Designing an antibody Fv against a helix-turn-helix regulator

The target is a helix-turn-helix transcriptional regulator from Bacillaceae, or possibly one domain of it. The binding site is mostly helical and mixes aromatic and aliphatic patches with charged side chains.

Target sequence: MDSKLIRFIRQSRGLSQQELADLLGVSKTLVCLIEKNKKNISDNVSKKFRSTFGSEYIEKCRAFLEQN

Starting Fv: VH: QVQLQQSGPRLVRPSQTLSLTCAISGDSSDFDVKIESWIRQSPSRGLEWLGRTIYYGFSFNEYAVSVKSRITVNPDTSRNQFTLQLNSVTPEDTALYYCARTLLDEEEKPQDYWGQGTLVTVSS VL: QSALTQPASVSGSPGQSITISCTGTSSNGRRFLFVTWYQQHPDKAPKVLLYYASRRPSGVSSRFSGSKSGNTASLTISGLQAEDQADYHCSSFRLGIEIVFGGGTKLTVL

The two are predicted to dock like this:
């Protein structure tokens, strides 16, 4: 999962980095590093992200970012 | 300061299309994310979210399952407004209809603004 | 009827604290996301009091606080005042797709 996509989805839901961190069960620092492309998202965190936002919404956002 | 002003018919006959408009004033283009929503309220169902348009670089719509086949929400950025169309109405669609706008930017909390409400009666 | 369960009414005296519950039916707890609380006075549009269960928008008194545990969110109003007499609604996501509301709670200030 791409850092730009993660940030776009968070912002589109009106969530702060701390709020996303709470939803994912990770630190705010980890969310910040993932969004800055300084650390890769693990498979376990990626699963939690997908279950939190749903595949349909994520794929809509991905399609938008790939076209623009 | 953002203000939302609703307009549209108050009486619609069954099987017709309900069309409502929400005009926005005082809007700032500084916000990153804009969410435009329609909500209705009736004594029997309480508050019911109908759908929204989310704009962040592009726009896309989400609709409640119960109305998904009949509803369209459209932005009209040239007139700084957005519209609701609900097709094939029945008396069950009688309600007080609200529009709402949520404004987000990266560093601020959401700002939420509601229109004054439009009571729509669906009756023969 | 409502996907979220709220008590139909609550009451309290000025100066007291009251709590209104909002319970989802989600089996995994994570489906009870983005809880928003609204205050609605008669003949007025709802107004957001709290978003994401506990965060206050600008201009909302710190007398309004919220929490969430599992599939239950709670709105607490401390220092109850006459103008707090209103209807209170909660909302949340269902299945990550749509927003659903509770049935509402009428607060009476005695």
């Amino acid at each position: 999962m791409d850092s730009k996509l993660i940030r776009f989805i968070r912002q589109s839901r009106g969530l702060s980095q701390q709020e996303l961190a709470d939803l994912l069960g990770v630190s705010k620092t980890l969310v910040c590093l993932i969004e800055k492309n300084k650390k890769n998202i693990s498979d376990n965190v990626s699963k939690k992200f997908r279950s939190t936002f749903g595949s349909e919404y994520i794929e809509k956002c991905r399609a938008f970012l790939e076209q623009n | 300061q953002v203000q939302l002003q609703q307009s549209g018919p108050r009486l619609v006959r069954p099987s017709q299309t309900l069309s409502l408009t929400c005009a926005i004033s005082g809007d700032s283009s500084d916000f990153d994310v804009k969410i435009e929503s329609w909500i209705r309220q009736s004594p029997s169902r309480g508050l019911e979210w109908l759908g929204r348009t989310i704009y962040y670089g592009f726009s896309f719509n989400e609709y409640a399952v119960s109305v998904k086949s009949r509803i369209t929400v459209n932005p009209d950025t040239s007139r700084n407004q957005f519209t609701l169309q609900l097709n094939s109405v029945t008396p069950e669609d009688t309600a007080l209809y609200y529009c709402a706008r949520t404004l987000l930017d990266e560093e601020e909390k959401p700002q939420d603004y509601w229109g004054q409400g439009t009571l729509v009666t669906v009756s023969s | 009827q409502s996907a979220l369960t709220q008590p139909a009414s609550v009451s309290g005296s000025p100066g007291q604290s009251i709590t209104i519950s909002c319970t989802g039916t989600s089996s995994n707890g994570r489906r009870f996301l983005f809880v928003t609380w609204y205050q609605q006075h008669p003949d007025k549009a709802p107004k957001v009091l709290l978003y994401y269960a506990s965060r206050r928008p600008s201009g909302v008194s710190s007398r309004f606080s919220g929490s969430k545990s599992g599939n239950t969110a709670s709105l607490t109003i401390s220092g109850l005042q006459a103008e707090d007499q209103a209807d209170y609604h909660c909302s949340s996501f269902r299945l990550g797709i749509e927003i659903v509301f509770g049935g509402g709670t009428k607060l009476t200030v005695l």

Binder residues are marked VH or VL, unmarked residues belong to the target, and numbering runs sequentially along each chain. All structures, and all gains or losses in binding, are computed rather than measured. Each design edits the template, the best design so far, which is initially the starting Fv.

What does VH R52→D + VL F34→Q do? The arginine sits near the like-charged R13, and the phenylalanine rests against L15 and L23.

Prediction: Binding is reduced, and no reliable pose emerges. Lost hydrophobic packing could contribute, but neither edit can be singled out.

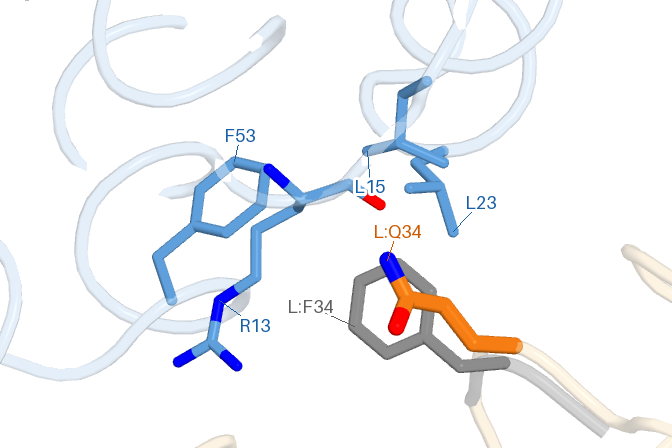
VL F34→Q overlaid on the template's pose near R13, L15, L23 and F53, with the old side chain gray, the new one orange and target residues blue. Dashes in these pictures mark polar contacts in a single prediction; the text counts only contacts that most of the models share.

How does VL G96→N fare, at a CDR-L3 glycine that only grazes R13 and F53?

Prediction: Binding is unchanged, so the template stays. The asparagine hydrogen-bonds to the F53 backbone, and its own backbone bonds to R13. These bonds may merely repay the cost of displacing water.

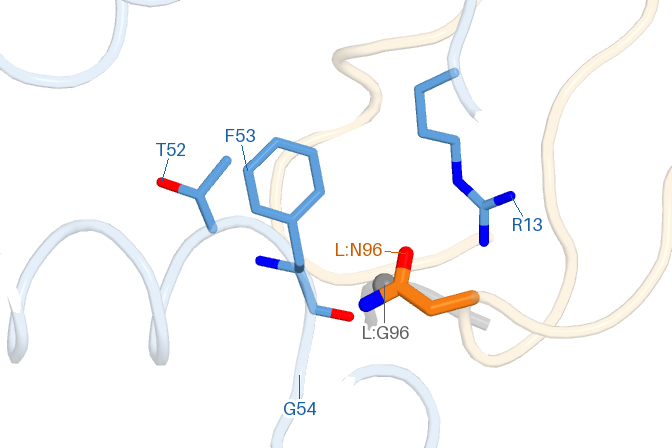
VL G96→N beside R13, T52, F53 and G54.

What about VL Y52→W + VL G96→A, which changes that glycine and a CDR-L2 tyrosine lying against E19 and L23?

Prediction: The design binds about as well as the template. Tryptophan additionally reaches L15 and the alanine backbone bonds to R13, without evident benefit.

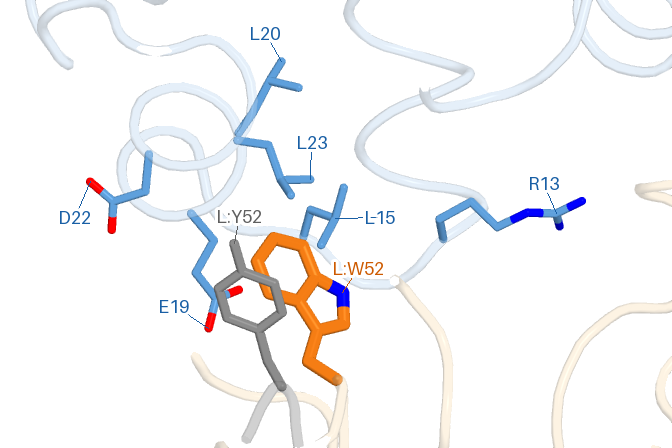
VL Y52→W near L15, E19 and L23.

Does VL R55→T matter, given that this CDR-L2 arginine leans on E19?

Prediction: Binding holds steady. Threonine hardly reaches E19, while VH I54 gains contact with S12 and VH F60 with F8. The original contact seems dispensable or compensated.

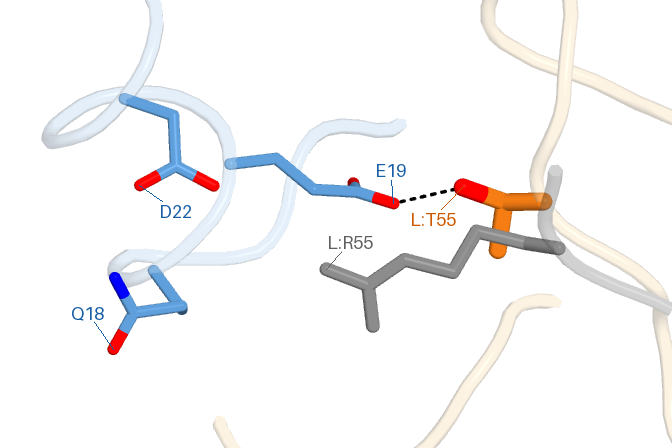
VL R55→T beside Q18, E19 and D22.

What happens with VL F93→K, which replaces a CDR-L3 ring packed against R13?

Prediction: There is no clear change in binding. The pose shifts, lysine forms a salt bridge with E19, and contacts appear elsewhere, perhaps offsetting the lost ring.

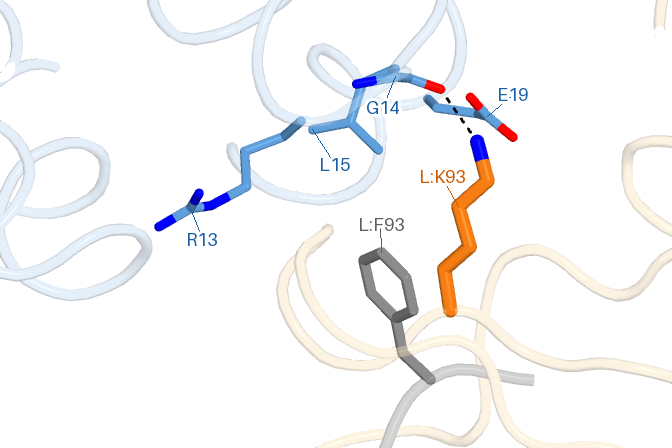
VL F93→K near R13 and E19, with the old binder overlaid on the new pose.

How does VH R52→E + VH G57→T compare? In CDR-H2, the arginine neighbors R13 and the glycine skims F64.

Prediction: The design binds more weakly and has no dependable pose. Both designs with an acid at VH 52 lose ground, suggesting that arginine is useful despite the nearby positive charge, although each carries a second edit.

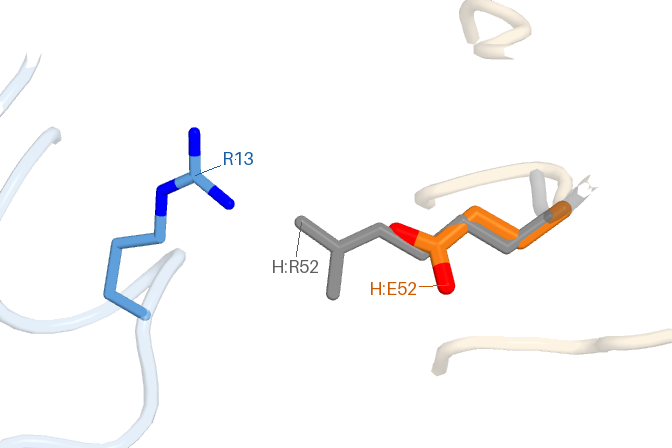
VH R52→E near R13, overlaid on the template's pose.

What comes of VH N61→W, where a CDR-H2 asparagine just brushes K60?

Prediction: Binding is unchanged. The new hydrogen bond to K60 uses the binder's backbone, so the large ring apparently adds little.

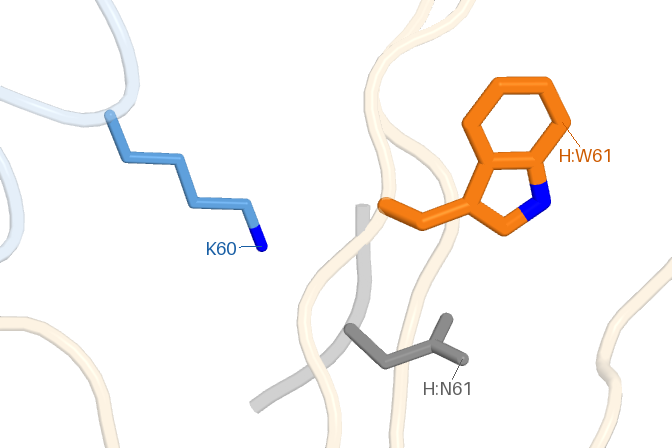
VH N61→W beside K60.

And VH F58→W + VL R55→L? The CDR-H2 phenylalanine lies against F8 and F64, and the arginine against E19.

Prediction: Binding stays about level. Tryptophan keeps F64 and exchanges F8 for N68, while leucine still meets E19. With other contacts both gained and lost, this looks like an even trade.

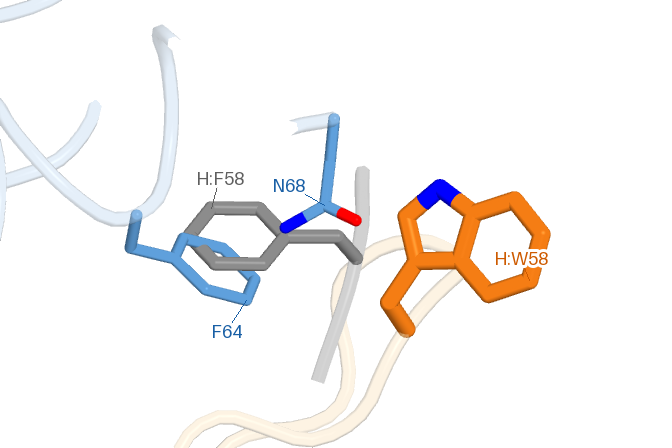
VH F58→W near F64 and N68, with the old binder overlaid on the new pose.

What follows from VL Y52→P + VL R55→N? Both original residues touch E19, and the tyrosine also covers L23.

Prediction: Binding is much the same, although both replacements scarcely reach E19. These CDR-L2 side chains probably contribute little here. The starting Fv remains the template.

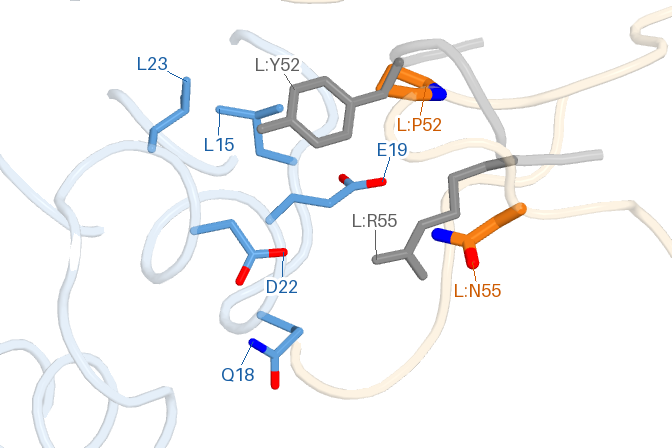
VL Y52→P + VL R55→N near E19, D22 and L23.

What does VH F58→R do in place of the ring that contacts F8 and F64?

Prediction: The design binds far more tightly and becomes the template. Arginine lies along F64 and Q67, hydrogen-bonding to Q67 and the F64 backbone. Nearby, VH Y56 gains packing with F64 and L65, and VH I54 with S12. Arginine's flexible stem and multiple hydrogen-bond donors probably suit this helix end better than a phenylalanine or tryptophan ring.

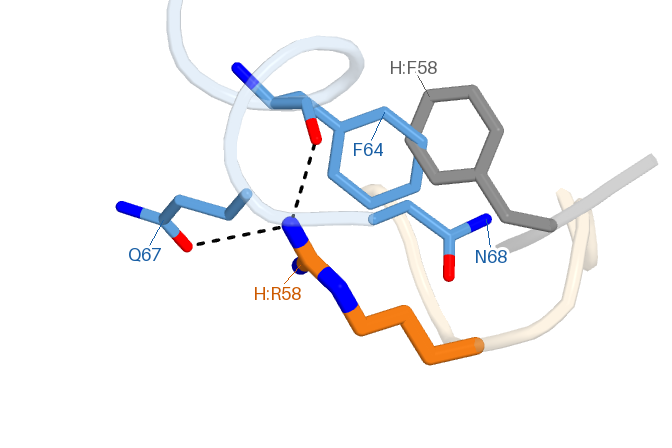
VH F58→R near F64, Q67 and N68, with the old binder overlaid on the new pose.

How does the new template respond to VH V33→G, at a CDR-H1 valine resting on Q11?

Prediction: Binding is reduced, so valine stays. Glycine makes no stable target contact, and the hydrogen bonds from VH E106 to Q11 and VL Y51 to E19 disappear, though VH E62 gains a salt bridge with K60. Valine may both supply packing and steady its loop.

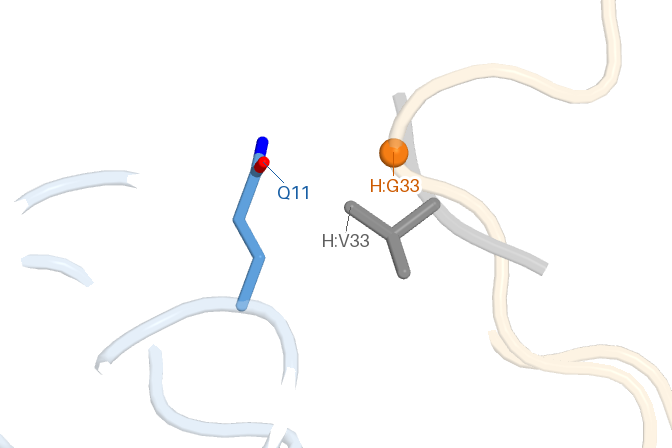
VH V33→G beside Q11.

What about VH I35→Y, where a CDR-H1 isoleucine lightly touches Q11, S12 and G14?

Prediction: This design binds more weakly and is set aside. Tyrosine makes only glancing contacts, while VH L104 loses L15 and VH E106 loses its bonds to R10 and Q11. The bulky ring may displace CDR-H3.

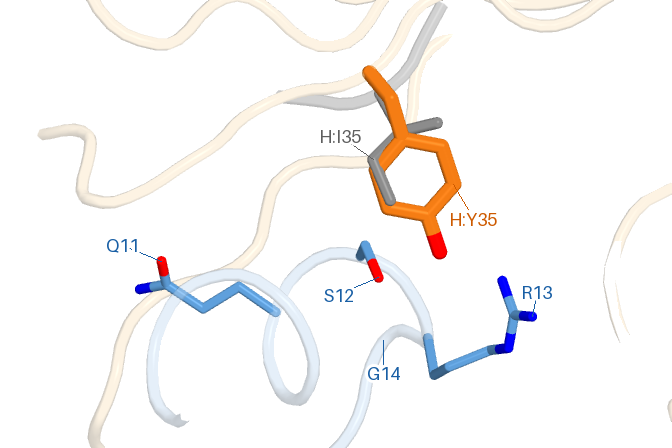
VH I35→Y near Q11, S12, R13 and G14.

What is the effect of VH D32→E + VH P110→R? The CDR-H1 aspartate grazes R7 and Q11, and the CDR-H3 proline grazes G14 and E19.

Prediction: Binding is improved, and both edits enter the template. Glutamate forms a salt bridge with R7, whereas arginine only brushes G14. Packing grows elsewhere, though VH R52 and VH R58 lose some hydrogen bonding. Glutamate's extra reach is a plausible cause, but the edits are not tested separately.

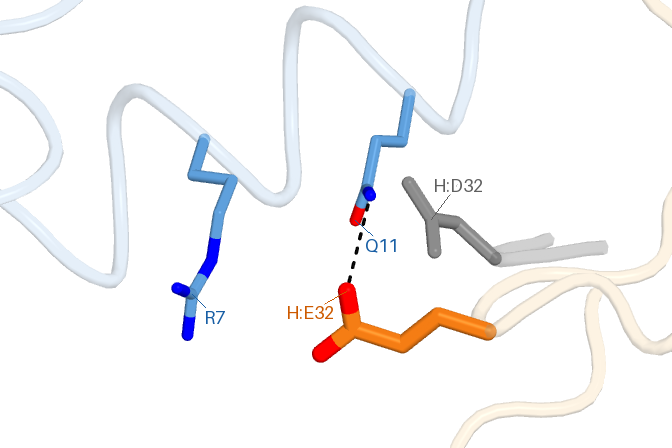
VH D32→E beside R7 and Q11.

How does VH I35→N + VH L104→S fare? In this template the isoleucine sits against S12, and the CDR-H3 leucine against L15 and S16.

Prediction: Binding is about equal, and neither edit is kept. Asparagine skims Q11 and S12, and serine settles against G14. Hydrogen bonds from VH R52 and VH R58 return, possibly balancing the lost packing.

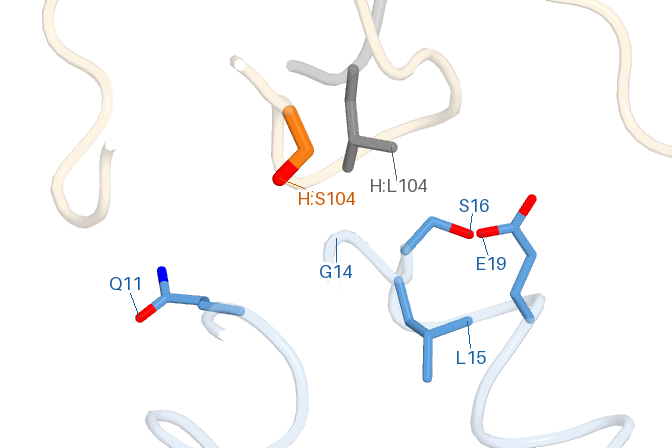
VH L104→S near G14, L15 and S16.

Does VL F34→W make a difference, with this CDR-L1 ring now touching L23, T52 and F53?

Prediction: Binding is unchanged, and phenylalanine stays. Tryptophan gives up L23, adds R13 and L15, and hydrogen-bonds to the T52 backbone. Either aromatic seems to fit.

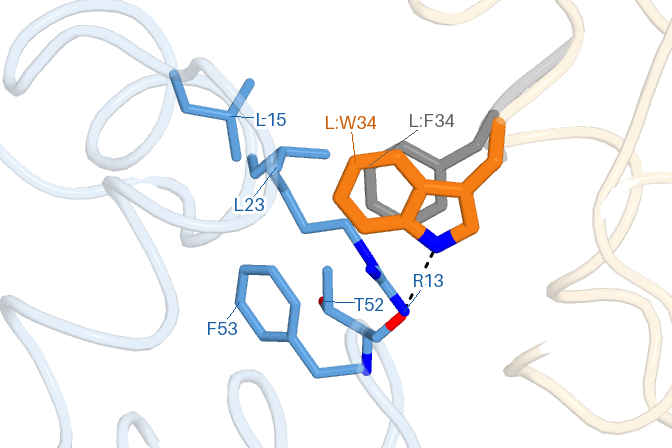
VL F34→W among R13, L15, L23, T52 and F53.

What results from VH S59→P + VL F93→D? The CDR-H2 serine is in faint contact with F64, and the phenylalanine lies against R13.

Prediction: The design binds more tightly, and both edits are kept. Aspartate forms a salt bridge with R13, as does VH E62, and VL L95 gains packing with R13 and F53, while a few other contacts lapse. Proline still only skims F64. An acid plausibly complements R13 better than phenylalanine or lysine does, but proline may also stiffen CDR-H2, so the credit cannot be assigned.

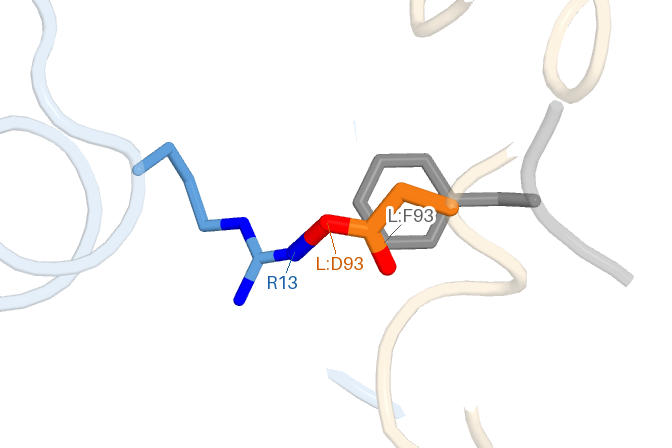
VL F93→D beside R13.

The best design overall carries VH D32→E + VH F58→R + VH S59→P + VH P110→R + VL F93→D. It has a confidently modelled interface and is predicted to bind far more tightly than the start.

Final Fv: VH: QVQLQQSGPRLVRPSQTLSLTCAISGDSSDFEVKIESWIRQSPSRGLEWLGRTIYYGRPFNEYAVSVKSRITVNPDTSRNQFTLQLNSVTPEDTALYYCARTLLDEEEKRQDYWGQGTLVTVSS VL: QSALTQPASVSGSPGQSITISCTGTSSNGRRFLFVTWYQQHPDKAPKVLLYYASRRPSGVSSRFSGSKSGNTASLTISGLQAEDQADYHCSSDRLGIEIVFGGGTKLTVL

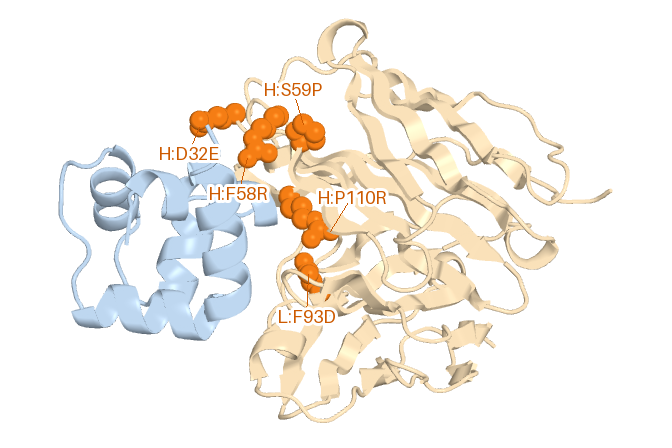
The final complex, with the target pale blue, the binder pale orange and the changed side chains as orange spheres.

For this target, the predictions most clearly favor arginine at VH 58, bonding to the helix end at F64, with aromatic VH Y56 and VH F60 covering F8 and F64. They also favor acids facing the target's arginines: glutamate at VH 32 for R7, and aspartate at VL 93 alongside VH E62 for R13. The two new acids are supported only together with their partner edits, VH P110→R and VH S59→P.

The predictions favor keeping valine at VH 33 and, less certainly, arginine at VH 52 and an aromatic at VL 34. They argue against glycine at VH 33, tyrosine at VH 35 and probably acids at VH 52. VL 52, 55 and 96 tolerate varied side chains, and none of the designs that introduce tryptophan improves predicted binding.